# Shaping a nanobody against a jacalin-type lectin

The target is a jacalin-type lectin domain-containing protein from Acanthomorphata.

Target sequence: MLSLLFFAVLPISCLAKPTSDFYSYSVAVGSGSGTAFSSEGEGRITAIRVWETSNAYITGIQLQYDFIWSKRVGREVGNAHELILFDGEAIIQVSGKYHSNYIYQVMFVTSRGRALIVGQPIQNSFNFYPVHQGAELKLLSGRFNSNGITSLGAHWGLVSSITTSSTQ

Starting nanobody, numbered sequentially along the chain: QVKLEESGGGLVQAGGSLRLSCAASGRTFQQYSVGWFRQTPGKERELVAAIGGSEEVPHYADSVKGRFTISRDNAKSTVYLQMNSLKPEDTAVYYCAAKNPDENRTYWGPGTQVTVSS

Modelled complex:
């Protein structure tokens, strides 16, 4: 039996948290058809763009991380809608409408009670929010085809950082 | 608290060049995402260029692509904006902004004036 283990002593102020960053996943709704996507970037979400075809469905989504826009998912045909987050503001809910073909409506609700609502209030409802208190939207995943967004799910977590052990 | 200060602004003729610097004091800003913004009176502040903290891939507004270059020197806690082939429409107050990846907060410099004469 090994009686001695090597371990590194981490600095108190820099000790990494050994547990998860309170991740949770809102399982995607909509079709399993189309090309898979994961809209992610470095840092925290600071802005959102959503495109729709008038009186139809969501065609595209794009997230800004810190100062940098990630790759747009889907098409930017139709009307563009933008929400810029304030300092300290985060997305804490993603809701909307879907059917077996497309996402028809998306609503992003912020920690300050603001909302961006894009699309048509038709078909089936979905409501995504984090499991853990204080968690925020980290990325969106789903599928898209040549016309628009066919499937949408959400991934949540706390701002990941160096965490300290409670026993320091 | 990080404190940012821009320098290198001024008056330049069209076609000329300037290099802006954004220096941090009070603490290092390694791993911060840094952006250069500009604003003309009566208009909203617009992003000109940005560089991420860890991936350090630069990003540019379409209006400055090919003319401006953002870079960083983490040893000096400084981010640069090299502005070449300047146009009168580049005239604005230029601001440096930084985001700590662990904070939900943006730090801003006081700004530096760039004026491009025709």
């Amino acid at each position: 039996m090994l009686s001695l283990l090597f371990f590194a002593v981490l600095p108190i102020s820099c000790l990494a948290k050994p547990t998860s960053d309170f991740y949770s996943y809102s399982v995607a709704v909509g079709s399993g058809s189309g090309t898979a996507f994961s809209s992610e970037g470095e840092g925290r979400i600071t802005a959102i763009r959503v495109w729709e075809t008038s009186n139809a469905y969501i065609t595209g989504i794009q997230l800004q991380y810190d100062f940098i826009w990630s790759k747009r998912v889907g098409r930017e045909v139709g009307n563009a809608h933008e929400l810029i987050l304030f300092d300290g503001e985060a997305i804490i809910q993603v809701s909307g409408k879907y059917h077996s073909n497309y996402i028809y409506q998306v609503m992003f609700v912020t920690s300050r009670g603001r909302a961006l609502i894009v699309g048509q209030p038709i078909q089936n409802s979905f409501n995504f929010y984090p499991v853990h208190q204080g968690a925020e939207l980290k990325l969106l995943s789903g599928r898209f085809n040549s016309n628009g967004i066919t499937s949408l799910g959400a991934h949540w977590g706390l701002v990941s950082s160096i965490t300290t052990s409670s026993t320091q | 608290q990080v404190k940012l200060e821009e320098s290198g602004g001024g008056l330049v003729q069209a076609g000329g060049s300037l290099r802006l610097s954004c220096a941090a004091s009070g603490r290092t800003f390694q791993q911060y995402s840094v952006g250069w913004f500009r604003q003309t009176p009566g208009k909203e502040r617009e992003l000109v260029a940005a560089i991420g903290g860890s991936e350090e891939v630069p990003h540019y507004a379409d209006s400055v692509k090919g003319r401006f270059t953002i870079s960083r020197d983490n040893a000096k806690s400084t981010v640069y904006l090299q502005m070449n082939s300047l146009k009168p429409e580049d005239t604005a107050v230029y601001y440096c902004a930084a985001k700590n990846p662990d904070e939900n907060r943006t730090y801003w410099g006081p700004g530096t004036q760039v004026t491009v004469s025709s």

All structures here are predicted, and every binding outcome is computed from them rather than measured.

## CDR2 and CDR3 at the acidic loops

The G53E substitution in CDR2 is predicted to be strongly deleterious. In the starting design, which serves as the template, Gly53 hydrogen bonds through its backbone to target Glu42. The mutant cannot be placed reliably on the target, perhaps because it adds both bulk and negative charge beside that carboxylate.

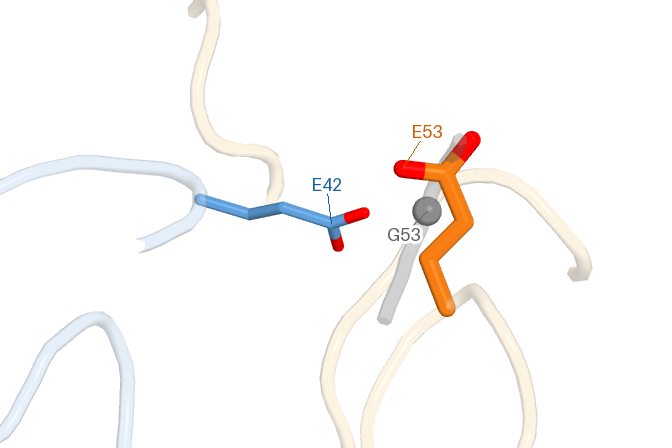
G53E beside target Glu42, with the old residue in gray, the new one in orange and the target in blue. Throughout, dashed lines are the polar contacts of just the one model drawn; only those that persist from model to model count as bonds in the text.

With G53P, predicted binding is reduced. Proline rests against target Glu42, but the backbone hydrogen bond made by glycine disappears. Proline has no amide hydrogen to donate, and the added packing, including a contact between binder Ala50 and target Phe67, apparently fails to compensate.

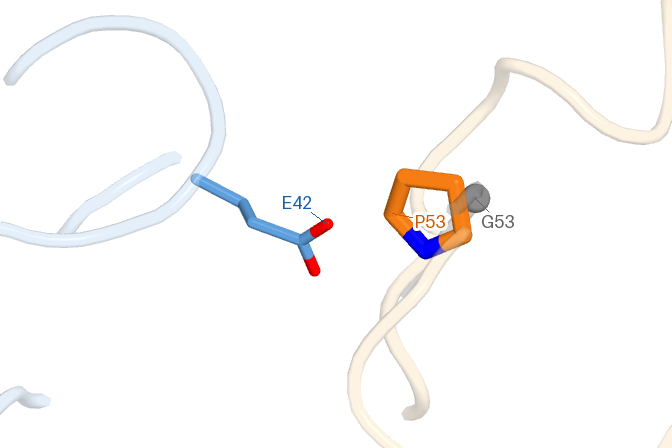
G53P with target Glu42.

K99F, in CDR3, underperforms the template by a wide margin in silico. Lys99 lies against target Asp66 and Phe67 and forms a salt bridge with Asp87. Phenylalanine cannot pair with these acidic groups, which may explain why no dependable binding mode emerges.

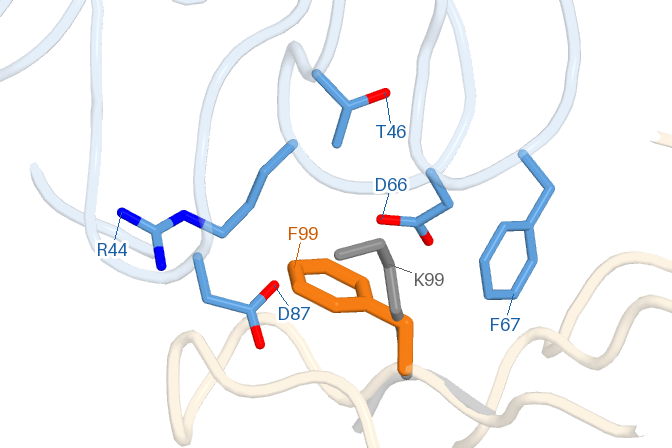
K99F among target Arg44, Thr46, Asp66, Phe67 and Asp87.

Back in CDR2, G53S is expected to reduce affinity sharply. Where glycine offers its backbone to target Glu42, serine leaves the nanobody's placement uncertain. Since even a small, neutral side chain is costly, position 53 may need the close approach or backbone angles that glycine allows.

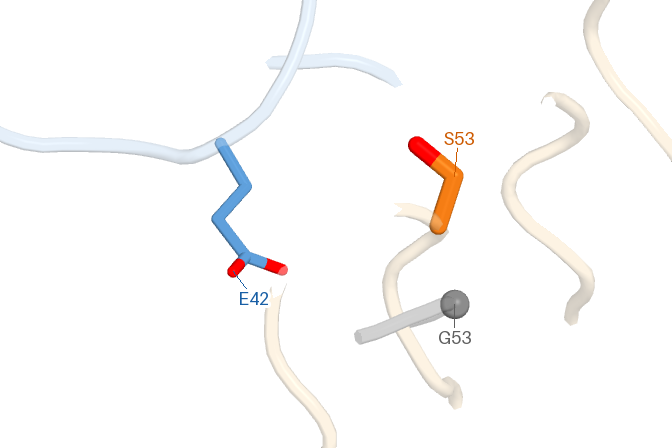
G53S next to target Glu42.

## The surface facing target Phe67 and Ile68

Predicted binding is greatly reduced by A50Y in CDR2. The methyl group of Ala50 touches target Ile68 in the template, whereas the mutant yields no trustworthy complex. A tyrosine ring is probably too large for this space.

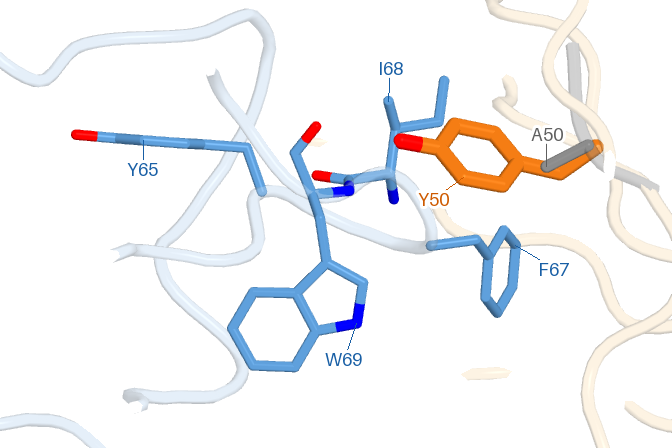
A50Y with target Tyr65, Phe67, Ile68 and Trp69.

The CDR1 mutant S33R underperforms in silico. Ser33 hydrogen bonds to target Asp66 and contacts both it and Phe67. Arginine instead forms a salt bridge with target Glu42, bonds to the backbones of Glu42 and Tyr65, and lies against Asp66 and Ile68.

The nanobody also shifts. Its Ala50 trades target Ile68 for Phe67, its His59 reaches Trp69 and its Lys99 pairs with Asp66, but its Leu47 leaves Phe67 and its Gly53 loses the bond to Glu42. The attractive new contacts seem not to repay the disturbance of the original fit.

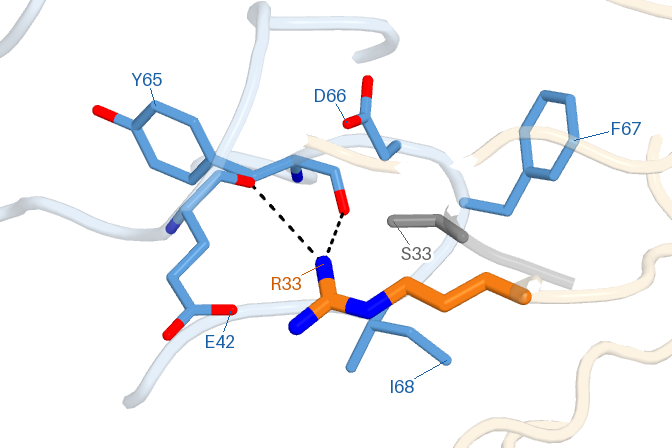
S33R amid target Glu42, Tyr65, Asp66, Phe67 and Ile68.

A50L is predicted to be highly deleterious. Leucine might seem a natural extension of alanine's hydrophobic contact with target Ile68, yet the mutant has no well-defined bound position. As with tyrosine, size is the likely problem.

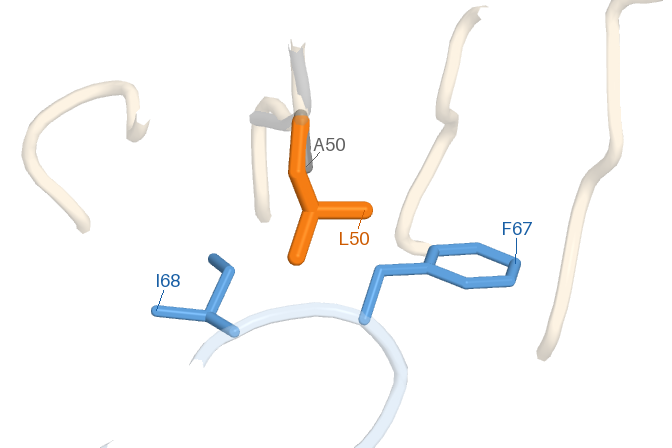
A50L facing target Phe67 and Ile68.

In CDR1, G35L is expected to reduce affinity substantially. Gly35 only grazes target Phe67, and with leucine the modelled complex becomes unreliable. The absence of a side chain may be what leaves room for the target's aromatic ring.

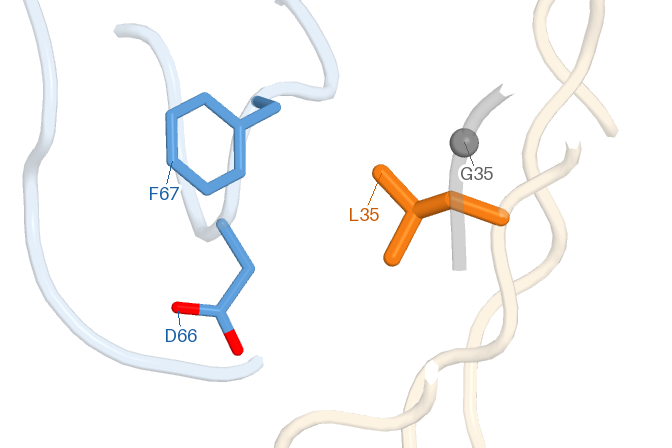
G35L near target Asp66 and Phe67.

A97N, at the base of CDR3, markedly underperforms in silico. Ala97 sits against target Phe67, as do the nanobody's framework residues Phe37 and Leu47. The mutant finds no convincing fit, plausibly because a larger, polar amide suits this nonpolar cluster poorly.

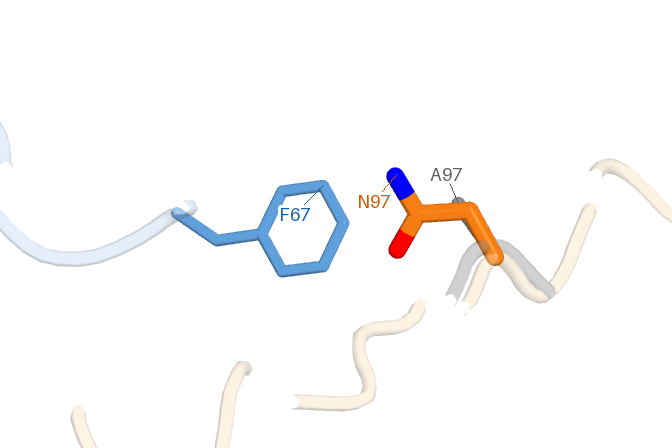
A97N beside target Phe67.

## In and around CDR1 and CDR2

The CDR2 substitution V57I is predicted to be beneficial, and this mutant becomes the template. Val57 only brushes target Ile68, and isoleucine makes no persistent target contact. Over in CDR3, Pro101 gains a backbone hydrogen bond to target Arg44. The effect may be indirect, since the contacts at position 57 do not explain it.

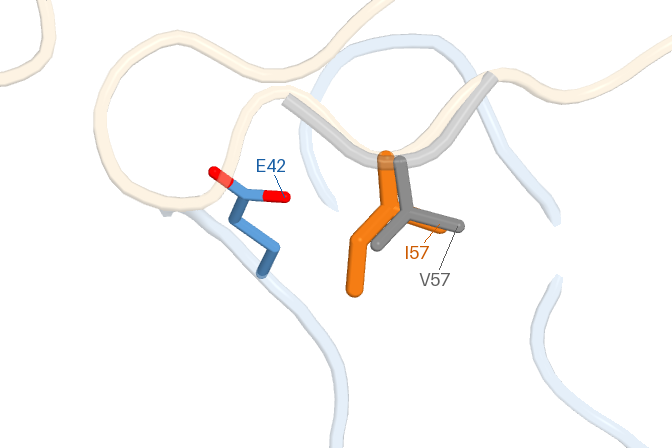
V57I shown with target Glu42.

With G35M, predicted binding is far below that of the new template. Glycine's marginal contact with target Phe67 gives way to an uncertain binding mode. Methionine is more flexible than leucine, but it probably crowds the same space.

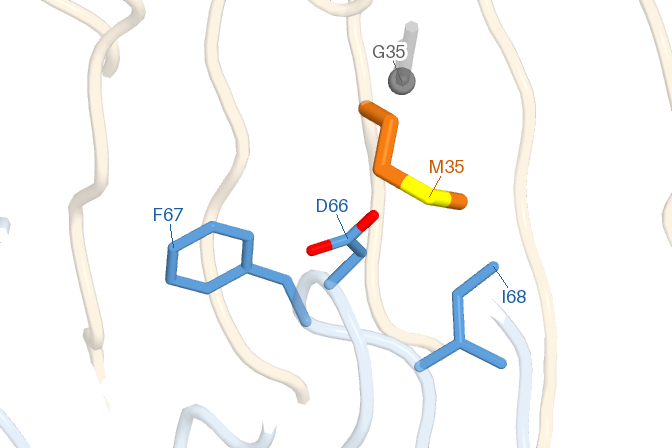
G35M with target Asp66, Phe67 and Ile68.

Next door in CDR1, V34I is predicted to be neutral and is not carried forward. Valine and isoleucine both make only glancing contact with target Phe67, so the extra carbon appears to add little. Binder Asp102 gains a backbone hydrogen bond to target Arg44, without evident benefit.

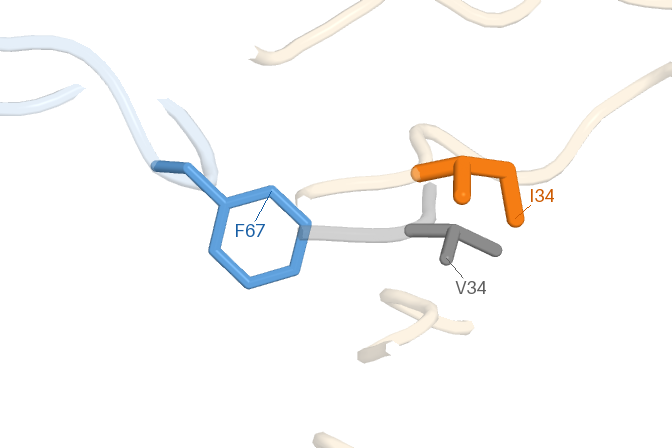
V34I near target Phe67.

A50K severely underperforms the template in silico. It replaces alanine's compact contact with target Ile68 by a long, charged side chain, and no reliable arrangement results. Aromatic, aliphatic and basic replacements all fare badly here, which points to a shared lack of room.

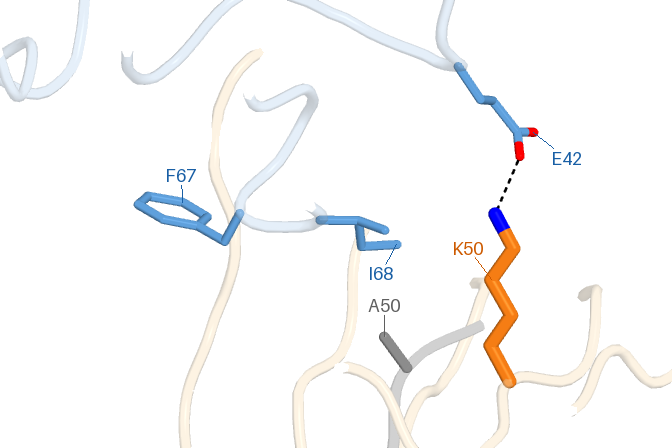
A50K with target Glu42, Phe67 and Ile68.

S54G, in CDR2, is expected to reduce affinity greatly. Serine and glycine both make a backbone hydrogen bond to target Glu42, so the contacts do not account for the loss. One possibility is that another glycine after binder Gly52 and Gly53 makes the loop too flexible.

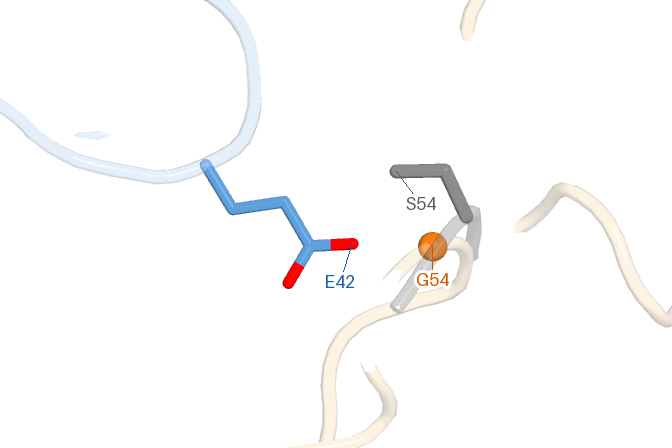
G54 replacing serine (S54G) beside target Glu42.

G35E is predicted to be strongly deleterious. Glycine lies just within reach of target Phe67, while the glutamate mutant cannot be positioned with confidence. Repulsion from target Asp66 could contribute, but uncharged leucine and methionine also do poorly, making bulk the simpler explanation.

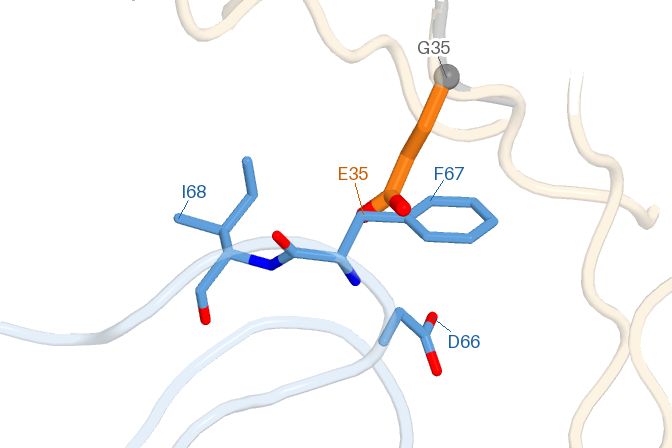
G35E among target Asp66, Phe67 and Ile68.

## Polar contacts with target Asp66, Asp87 and Glu42

K99R is expected to enhance affinity, and it joins V57I in the template. Lys99 contacts target Thr46, Asp66 and Phe67 and forms a salt bridge with Asp87. Arginine gives up Thr46 but keeps the rest and extends the charge pairing to Asp66, while binder Ser33 loses its hydrogen bond and packing with that aspartate. The broad guanidinium group seems well suited to spanning these carboxylates, which neutral phenylalanine cannot do.

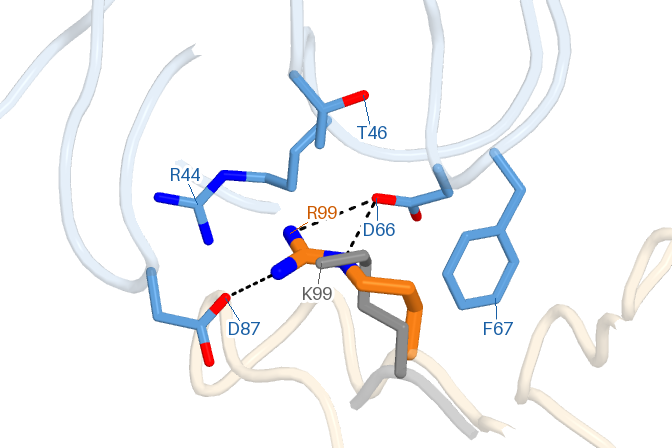
K99R among target Arg44, Thr46, Asp66, Phe67 and Asp87.

Predicted binding is sharply reduced by T106N in CDR3. Thr106 touches target Phe67 and hydrogen bonds to Asp87 through backbone and side chain, whereas the mutant's placement is doubtful. Asparagine is also polar, but it probably cannot match the way threonine presents a methyl and a hydroxyl group side by side.

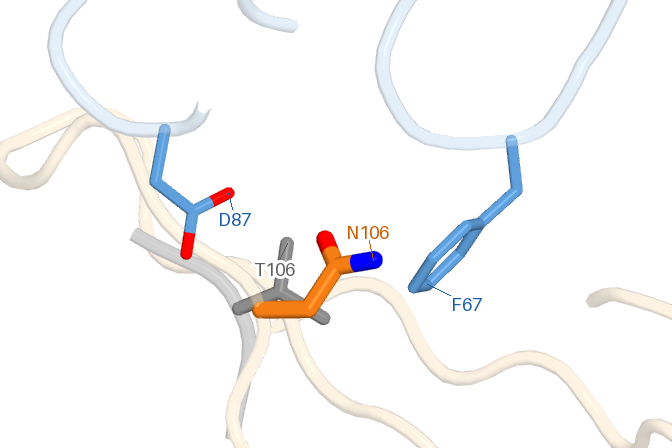
T106N with target Phe67 and Asp87.

The CDR2 mutant S54E underperforms heavily in silico. In the current template, both the backbone and the hydroxyl of Ser54 hydrogen bond to target Glu42. Glutamate loses these bonds and hardly reaches that residue, consistent with repulsion between like charges. Together with the glycine result, this suggests a specific preference for serine.

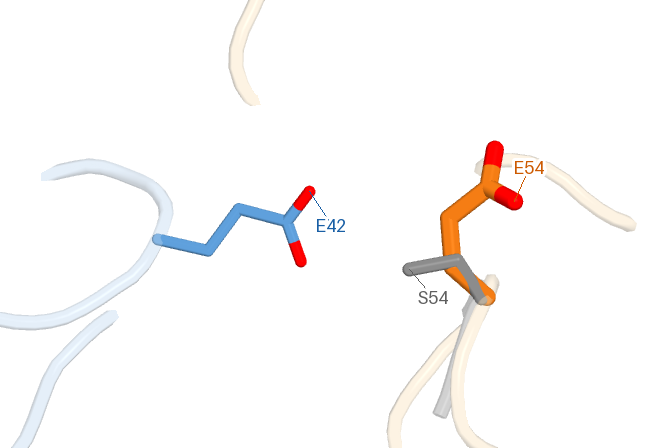
S54E next to target Glu42.

## The interface as a whole

The best design is V57I/K99R, which far outperforms the starting nanobody in silico and has a confidently predicted interface.

Final sequence: QVKLEESGGGLVQAGGSLRLSCAASGRTFQQYSVGWFRQTPGKERELVAAIGGSEEIPHYADSVKGRFTISRDNAKSTVYLQMNSLKPEDTAVYYCAARNPDENRTYWGPGTQVTVSS

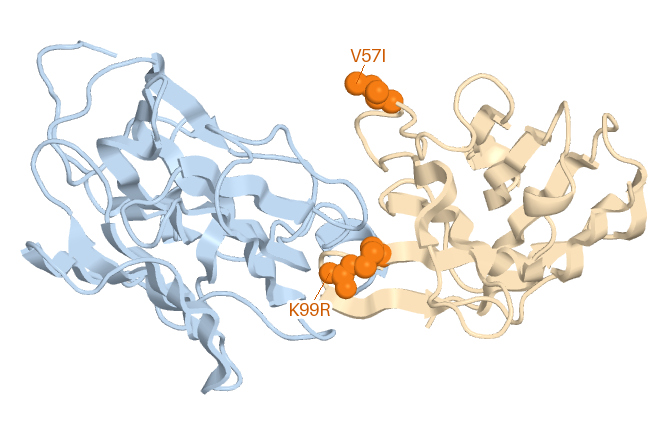
The final complex, with the target in pale blue, the nanobody in pale orange and the V57I/K99R side chains as orange spheres.

The predictions favor a close, largely nonpolar fit around target Phe67 and Ile68. Binder Phe37, Leu47, Ala97, Arg99 and Thr106 surround the phenylalanine, while Ala50 and His59 meet the isoleucine. Small residues are preferred at binder Gly35, Ala50 and Ala97, where every larger replacement tried is strongly disfavored.

Around this patch, they favor precise polar partners for the target's acidic loops: arginine at binder position 99 for Asp66 and Asp87, threonine at 106 for Asp87, and the backbone of Gly53, Ser54 and Glu55, along with the serine hydroxyl, for Glu42. CDR3 extends the interface, with Pro101 at target Gly43 and Arg44, Asp102 at Thr163, and Asn104 at Arg44, Gly88 and Glu89. Isoleucine is preferred to valine at binder position 57, despite lacking a steady contact.

For predicted affinity, the nanobody changes to avoid are added bulk around the hydrophobic patch, arginine at 33, replacement of Gly53, Ser54 or Thr106, and an uncharged aromatic residue at 99.